The target is sex-regulated protein janus-A from Pancrustacea: MNRLQLLSKGLRLIHKMSEEALAGVPLVHISPEGIFKYVMINVFDGGDASKAVIRGFADCTWHADIFEREEEVFKKLGLRAECPGGGRIEHNPEKKYLKVYGYSQGFGKADHAQTKRILATKYPDYTIEISDEGY

The starting binder is a nanobody: EVQLVESGGGVVQPGGSLRLSCAASGFTISSSVSYWYRQAAGIERELIARINHNGYKRYVDSVKGRFTISRDNSENTMYLQMNSLRAEDTGLYYCAKQLPLDDGIIVLKIWGQGTLVTVSS

Here is the predicted structure of the unmutated complex.
Amino acid sequence: MNRLQLLSKGLRLIHKMSEEALAGVPLVHISPEGIFKYVMINVFDGGDASKAVIRGFADCTWHADIFEREEEVFKKLGLRAECPGGGRIEHNPEKKYLKVYGYSQGFGKADHAQTKRILATKYPDYTIEISDEGY
Amino acid sequence: EVQLVESGGGVVQPGGSLRLSCAASGFTISSSVSYWYRQAAGIERELIARINHNGYKRYVDSVKGRFTISRDNSENTMYLQMNSLRAEDTGLYYCAKQLPLDDGIIVLKIWGQGTLVTVSS
Repeated sequence: MNRLQLLSKGLRLIHKMSEEALAGVPLVHISPEGIFKYVMINVFDGGDASKAVIRGFADCTWHADIFEREEEVFKKLGLRAECPGGGRIEHNPEKKYLKVYGYSQGFGKADHAQTKRILATKYPDYTIEISDEGY
Repeated sequence: EVQLVESGGGVVQPGGSLRLSCAASGFTISSSVSYWYRQAAGIERELIARINHNGYKRYVDSVKGRFTISRDNSENTMYLQMNSLRAEDTGLYYCAKQLPLDDGIIVLKIWGQGTLVTVSS
């Protein structure tokens, strides 16, 4: 299967999931301001296609707390979840600025460029910086 | 054409070693998360190891200390070194890889066809 056929397959599988299971799962749910840990979560219904979502909460001490909280929500919707990595987000709404950096000791470093692309769907007017450095 | 091809399976005595290979074509093996799964007869596929784009590795408890996931970017190939093999390690071993699509919002998991590992005396 070539890349165009794979993209078409992925879009069809995700469309089915969006209609049946994922309709209420936002791409981005992060604290409205501050510096906090974040995780990327791949959400799926047991098949090979998943939706990548960003979650980060100032009231979670550990990356695992974020993932476990969200995994319980997804489980109640009949969905499964996998965490490919995490980091930290600085969110300054006054300056329309996000910084994505760091890593999770437990899950590893997320692909921050992918995180930036997903954040841009909710914050299209923001300056979004990424860094592969820091914690 | 996007493809994963496993090799290196075979019959081995308990306590023995095998090295599995997963050759990628049509994409770069290091571009996202890659996995090894195994499937015993009558059981759902089980994730046993993963390696993310920057080399971070995770294992299930049943293989920790015995199995090592690695990759060689110049050969575009991922490996699973299996040591101290046990009868319960018998099964069909699959490599899999995430393929981010649509600016990374959609992630498709693609699979190889599997390679059989039999651990028997």

Numbering runs sequentially along each chain, without an antibody scheme. All structures and binding outcomes here are computed predictions, and none comes from an assay.

The binder's CDR3 loop pairs backbone to backbone with target Asp48, Ser50 and Ala52, and rests nonpolar side chains against the target helix bearing Leu6 and Ile14. CDR2 meets the target loop from Gln105 to Asp111, while CDR1 reaches target Arg3 and Glu82. Each round mutates the working design, the best binder so far.

## Round 1: position 106

What is your call on Ile106→Asn: keep, cut, or indifferent?

Cut; predicted binding worsens greatly. Ile106 lies against target Gly10, Leu11 and Ile14, whereas the variant cannot be placed reliably. A polar amide probably suits this greasy helix face poorly.

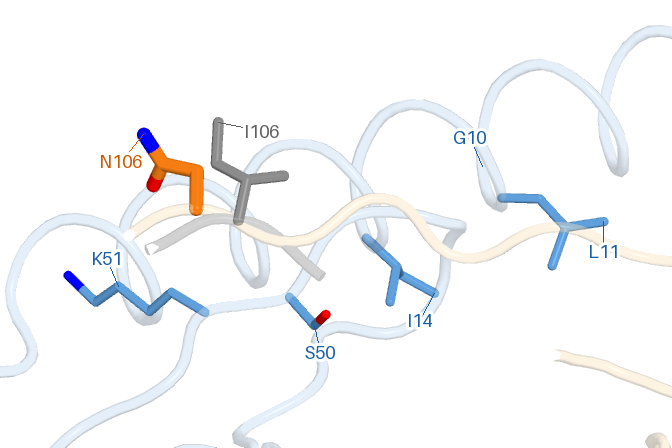
Ile106→Asn near target Gly10, Leu11 and Ile14, with the old side chain gray, the new one orange and target residues blue. Each close-up shows one of several predicted models, with close polar atoms joined by dashes; the discussion ignores those that don't recur across predictions.

## Round 2: position 99

Would you expect the Leu99→Arg variant to bind more weakly than the working design, or more strongly?

More weakly, the prediction says. Leucine touches target Leu6, but arginine finds no lasting partner. Binder Pro100 gains contact with target Gln114, while binder Val2 loses target Met1 and Leu6, and binder Asn52 loses its hydrogen bond. Charge seems a poor match for this nonpolar spot.

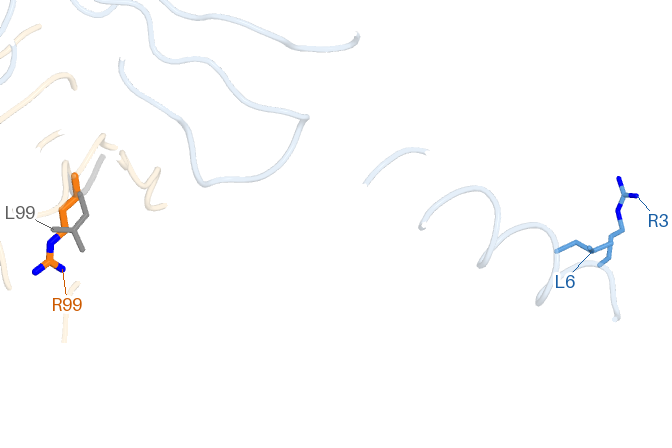
Leu99→Arg beside target Arg3 and Leu6.

## Round 3: positions 35 and 105

Does Tyr35→Arg with Ile105→Arg hurt or help predicted binding?

It hurts badly. Tyr35 hydrogen-bonds to target Glu82 and Ile105 leans on target Leu27, but the variant has no dependable bound arrangement. Burying a charge beside that leucine may be costly, though either mutation could be responsible.

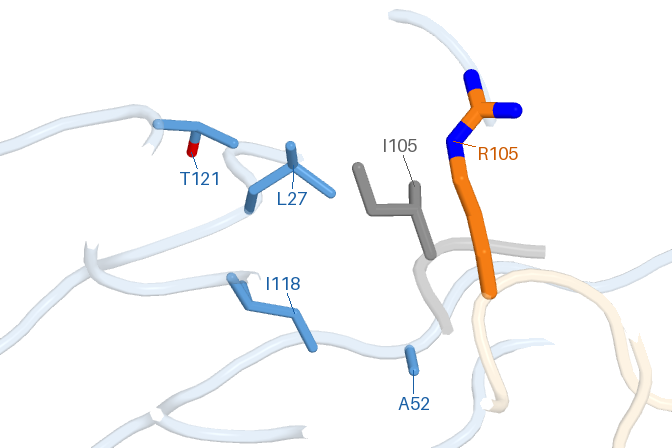
Ile105→Arg among target Leu27, Ala52, Ile118 and Thr121.

## Round 4: positions 35 and 106

True or false: Tyr35→Thr with Ile106→Glu loosens predicted binding?

True, and by a lot. No trustworthy complex emerges. Threonine may be too short to reach target Glu82, and glutamate brings charge to the nonpolar patch where asparagine also fares badly.

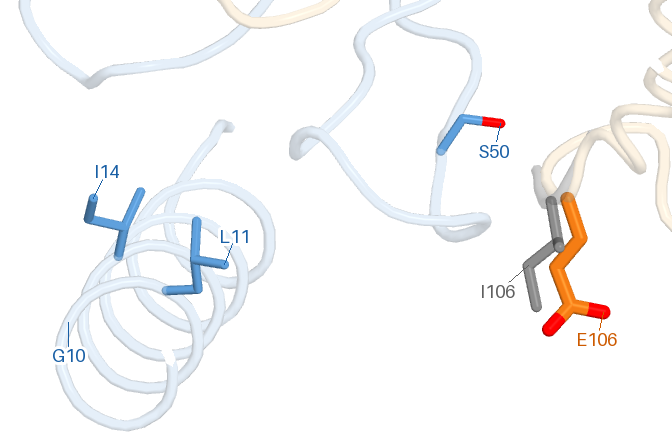
Ile106→Glu near target Gly10, Leu11 and Ile14.

## Round 5: position 52

Keep, cut, or indifferent: where does Asn52→Leu belong?

Cut; modelled binding falls sharply. Asn52 hydrogen-bonds to the backbone of target Lys109, and with leucine the binder's placement becomes uncertain. Leucine is similar in size but lacks the amide, suggesting that polar bonding matters here.

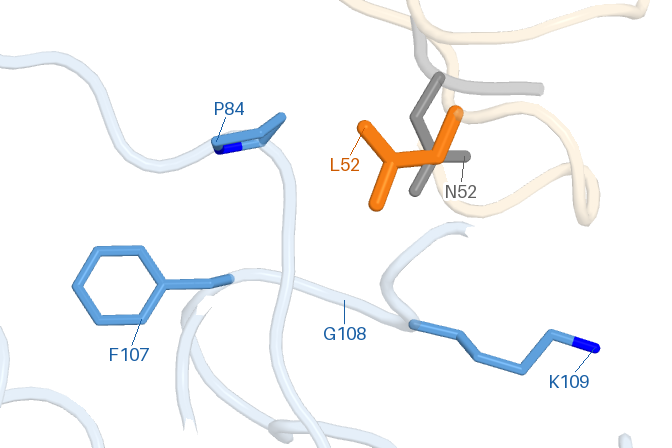
Asn52→Leu beside target Pro84, Phe107, Gly108 and Lys109.

## Round 6: positions 99 and 108

Would Leu99→Tyr with Leu108→Phe make predicted binding weaker or stronger?

Weaker, most likely. Tyr99 keeps target Leu6 and adds a hydrogen bond to target Arg3. Phe108 keeps target Leu6, Asp48 and Ala49 and adds Lys9 and Leu13. Despite further gains elsewhere, binder Arg58 and Gln98 lose hydrogen bonds, and binder Ile106 leaves target Gly10. The larger rings may shift the surrounding fit.

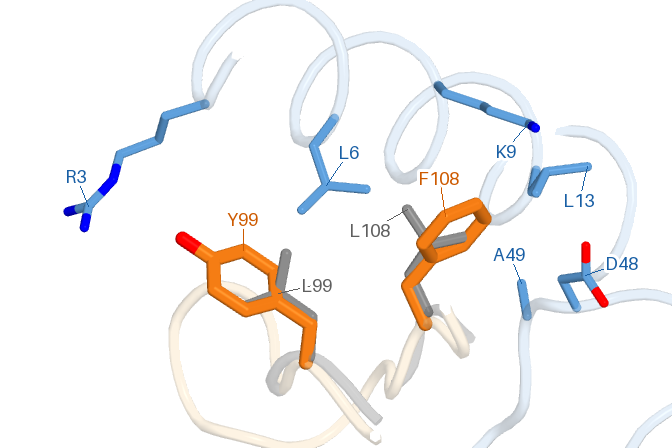
Leu99→Tyr and Leu108→Phe with target Arg3, Leu6, Lys9 and Leu13.

## Round 7: positions 52 and 108

Do Asn52→Leu and Leu108→Glu together hurt or help?

They hurt predicted binding severely, leaving no credible placement. Glutamate might be repelled by target Asp48, which Leu108 touches, but Asn52→Leu is already damaging enough alone to account for the result.

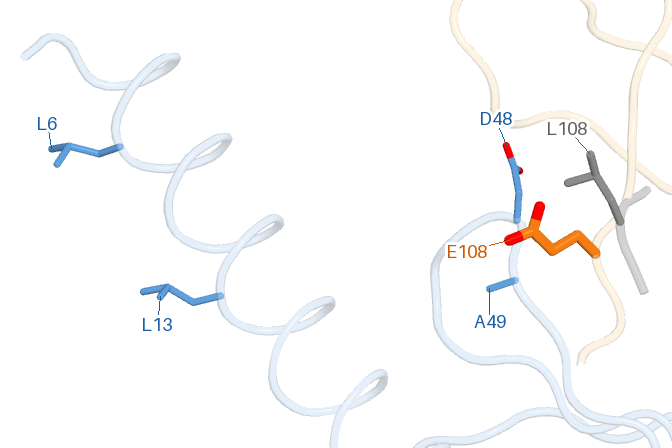
Leu108→Glu near target Leu6, Leu13, Asp48 and Ala49.

## Round 8: positions 53 and 108

True or false: the variant with His53→Val and Leu108→Lys is expected to bind less tightly than the working design?

True, far less tightly. His53 contacts target Asp111 and Leu108 contacts target Leu6, Asp48 and Ala49; the variant's contacts cannot be read with confidence. Lysine's charge may sit poorly among the target's leucines, although its effect is not isolated.

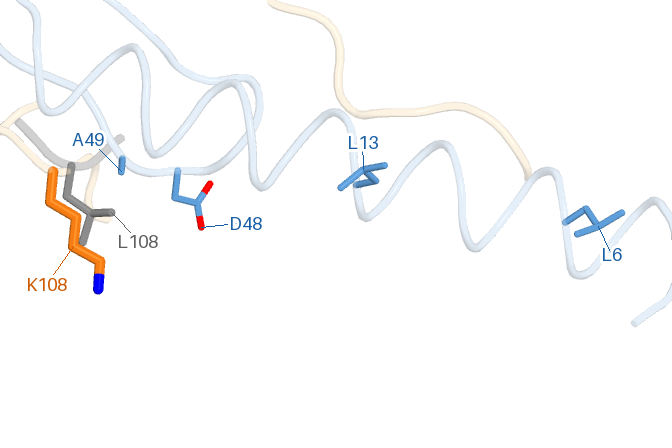
Leu108→Lys near target Leu6, Leu13, Asp48 and Ala49.

## Round 9: positions 33 and 103

What is your verdict on Val33→Met with Asp103→Gly: keep, cut, or indifferent?

Keep; predicted binding improves, and both mutations enter the working design. Valine only grazes target Pro84, while the longer methionine settles against it. Gly103 gives up aspartate's packing against target Arg117 but retains the backbone hydrogen bond. Better nonpolar contact or a more easily bent loop could explain the gain.

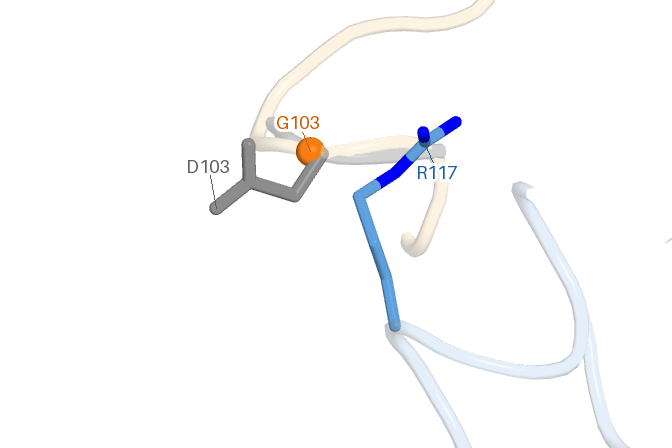
Asp103→Gly beside target Arg117.

## Round 10: positions 58 and 107

Should Arg58→Ala with Val107→Thr weaken or strengthen modelled binding?

Most likely weaken it, and greatly. Alanine loses arginine's hydrogen bond to the backbone of target Gly106, and binder Tyr56 stops resting on that glycine. Thr107 keeps the backbone pairing with target Ser50 and adds another hydrogen bond to it. A loosened CDR2 may outweigh that addition, but threonine could share the blame.

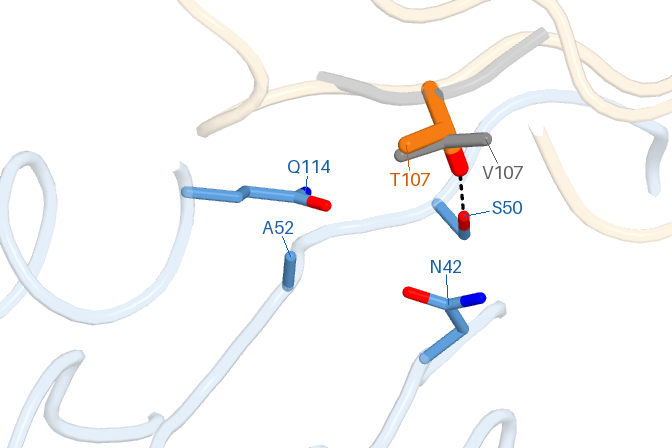
Val107→Thr among target Asn42, Ser50, Ala52 and Gln114.

## Round 11: positions 26 and 50

Does Gly26→Ala with Arg50→Met hurt or help?

Neither; predicted binding is about level, and the working design stands. Position 26 loses its backbone hydrogen bond to target Arg3, and position 50 loses a salt bridge to target Glu82 and a hydrogen bond to target Cys83. Binder Lys109 and Arg58 respectively take over those last two partners, which may compensate.

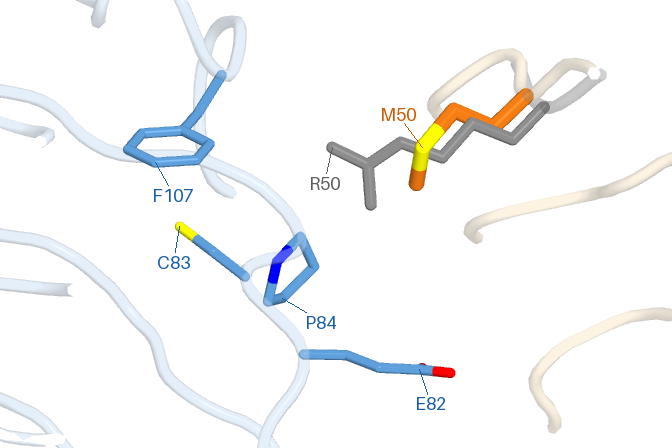
Arg50→Met near target Glu82, Cys83 and Pro84.

## Round 12: positions 53 and 107

True or false: His53→Ser with Val107→Ser makes computed binding less tight?

False; it is predicted to tighten, and both serines are carried forward. His53 rests against target Ala110 and Asp111, whereas serine just brushes the latter. Binder Asn52 gains a hydrogen bond to the backbone of target Pro84, and binder Asn54 to that of target Lys109 and Ala110. Ser107 preserves the pairing with target Ser50, though binder Leu108 loses target Ala49. A smaller residue 53 may let CDR2 settle closer, but neither mutation is tested alone.

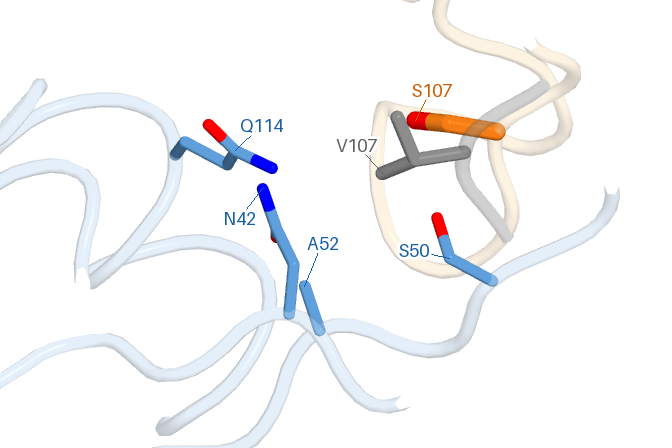
Val107→Ser among target Asn42, Ser50, Ala52 and Gln114.

## Round 13: positions 56 and 105

Is Tyr56→Leu with Ile105→Asp a keep, a cut, or indifferent?

A cut; expected binding drops steeply, with no reliable docking. Tyr56 lies along target Gly106, Phe107 and Gly108 and hydrogen-bonds to the backbone of target Gln105 and Gly106. Leucine lacks both ring and hydroxyl, while aspartate puts charge near target Leu27. Either could be harmful.

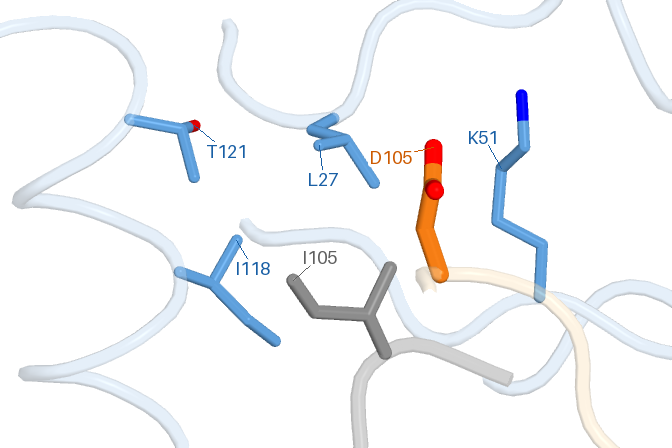
Ile105→Asp among target Leu27, Lys51, Ile118 and Thr121.

## Round 14: positions 26 and 56

Would the variant with Gly26→Glu and Tyr56→Asn be a weaker or stronger binder in the prediction?

Probably weaker. Glu26 loses glycine's hydrogen bond to target Arg3, and of tyrosine's partners Asn56 retains only target Gly108. Since the Arg3 bond also disappears in round 11 without a net penalty, the missing ring is the likelier cause.

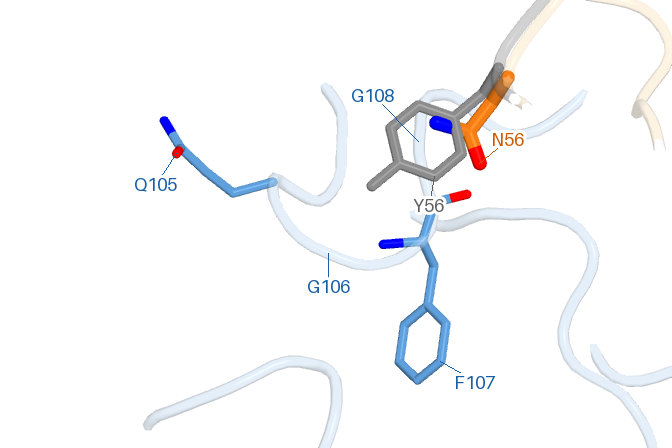
Tyr56→Asn along target Gln105 to Gly108.

## Round 15: positions 54 and 108

Is Asn54→Gly with Leu108→Ile a help or a hindrance?

A hindrance to predicted binding. Glycine forfeits asparagine's hydrogen bonds to the backbone of target Lys109 and Ala110. Ile108 keeps target Lys9 and Asp48 and adds Leu6 and Leu13, apparently without making up the loss.

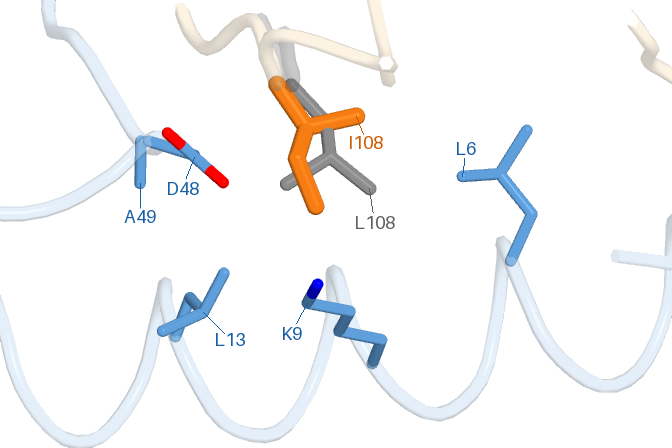
Leu108→Ile near target Leu6, Lys9, Leu13 and Asp48.

## Round 16: position 98

True or false: the Gln98→Leu variant is modelled to bind less tightly than the working design?

False; modelled binding is tighter, and Leu98 is retained. Glutamine touches target Phe44 and hydrogen-bonds to target Ser50, while leucine keeps only the Phe44 contact. A nonpolar neighbour for that aromatic ring seems worth more than the bond.

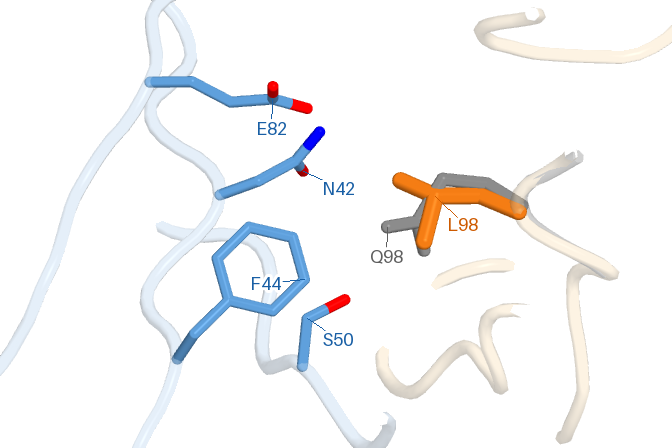
Gln98→Leu beside target Asn42, Phe44 and Ser50.

## Round 17: positions 50 and 54

Do Arg50→Tyr and Asn54→Thr together help or hurt predicted binding?

Neither, so the working design is unchanged. Tyr50 only skims target Cys83 and gives up the salt bridge to target Glu82, which binder Lys109 again supplies. Thr54 loses the bond to target Ala110 but still bonds to and touches target Lys109, perhaps preserving enough of asparagine's role.

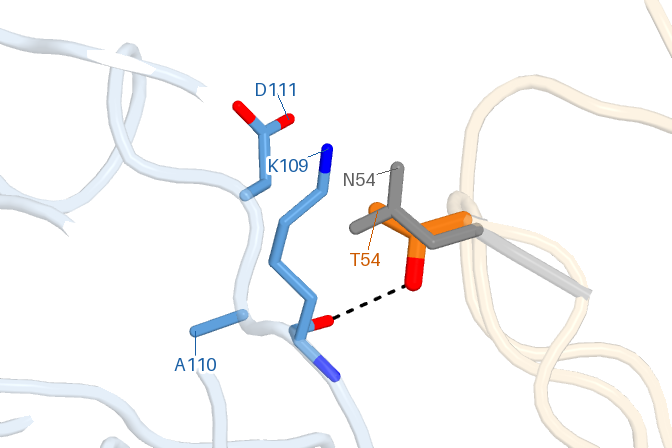
Asn54→Thr beside target Lys109, Ala110 and Asp111.

## Round 18: positions 56 and 104

How do you call Tyr56→Thr with Gly104→Thr: keep, cut, or indifferent?

Cut; computed binding is much worse. Thr56 reaches only target Gly108, and binder Asn52 and Asn54 lose bonds to target Lys109 and Ala110 respectively. Thr104 keeps the backbone bond to target Gln114 and adds contact with target Arg117. Losing tyrosine plausibly unsettles CDR2, though replacing glycine could also strain CDR3.

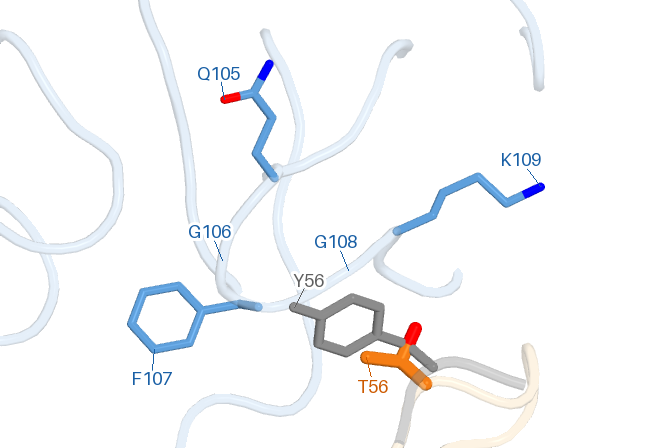
Tyr56→Thr along target Gln105 to Lys109.

## The resulting design

The best design carries Val33→Met, His53→Ser, Gln98→Leu, Asp103→Gly and Val107→Ser. It is predicted to bind far better than the start, through a confidently modelled interface.

Its sequence is: EVQLVESGGGVVQPGGSLRLSCAASGFTISSSMSYWYRQAAGIERELIARINSNGYKRYVDSVKGRFTISRDNSENTMYLQMNSLRAEDTGLYYCAKLLPLDGGIISLKIWGQGTLVTVSS

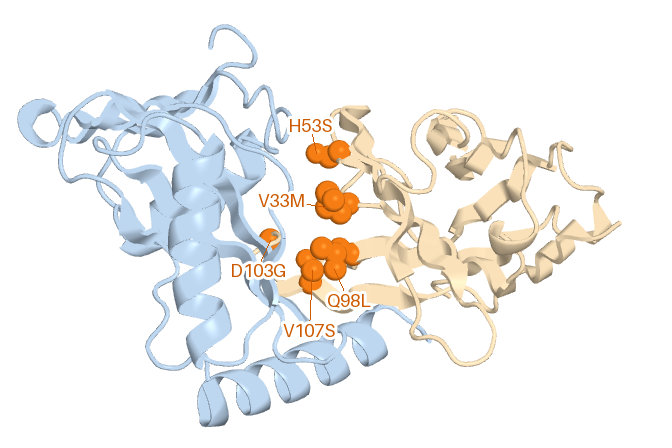
The whole final complex, with the target pale blue, the binder pale orange and side chains that differ from the start as orange spheres.

In CDR3, the predictions favor backbone pairing with target Asp48, Ser50 and Ala52, flanked by aliphatic side chains: Leu98 against target Phe44, Leu99 against target Leu6, Ile105 against target Leu27, Ile106 against target Ile14, and Leu108 between target Lys9 and Asp48. In CDR2, they favor side chains that hydrogen-bond to the target's backbone, namely Asn52, Tyr56 with its broad ring, and asparagine or possibly threonine at 54.

The binder pairs Met33 with Gly103 and Ser53 with Ser107 are also favored. Binder Arg50 appears replaceable when another residue bridges to target Glu82, while Tyr35 and Arg58, changed only in losing pairs, are safest left alone. The predictions argue against polar residues at binder position 106, charge at 99 and probably at 105 and 108, leucine at 52, and smaller side chains at 56. Added contacts alone do not ensure better predicted binding.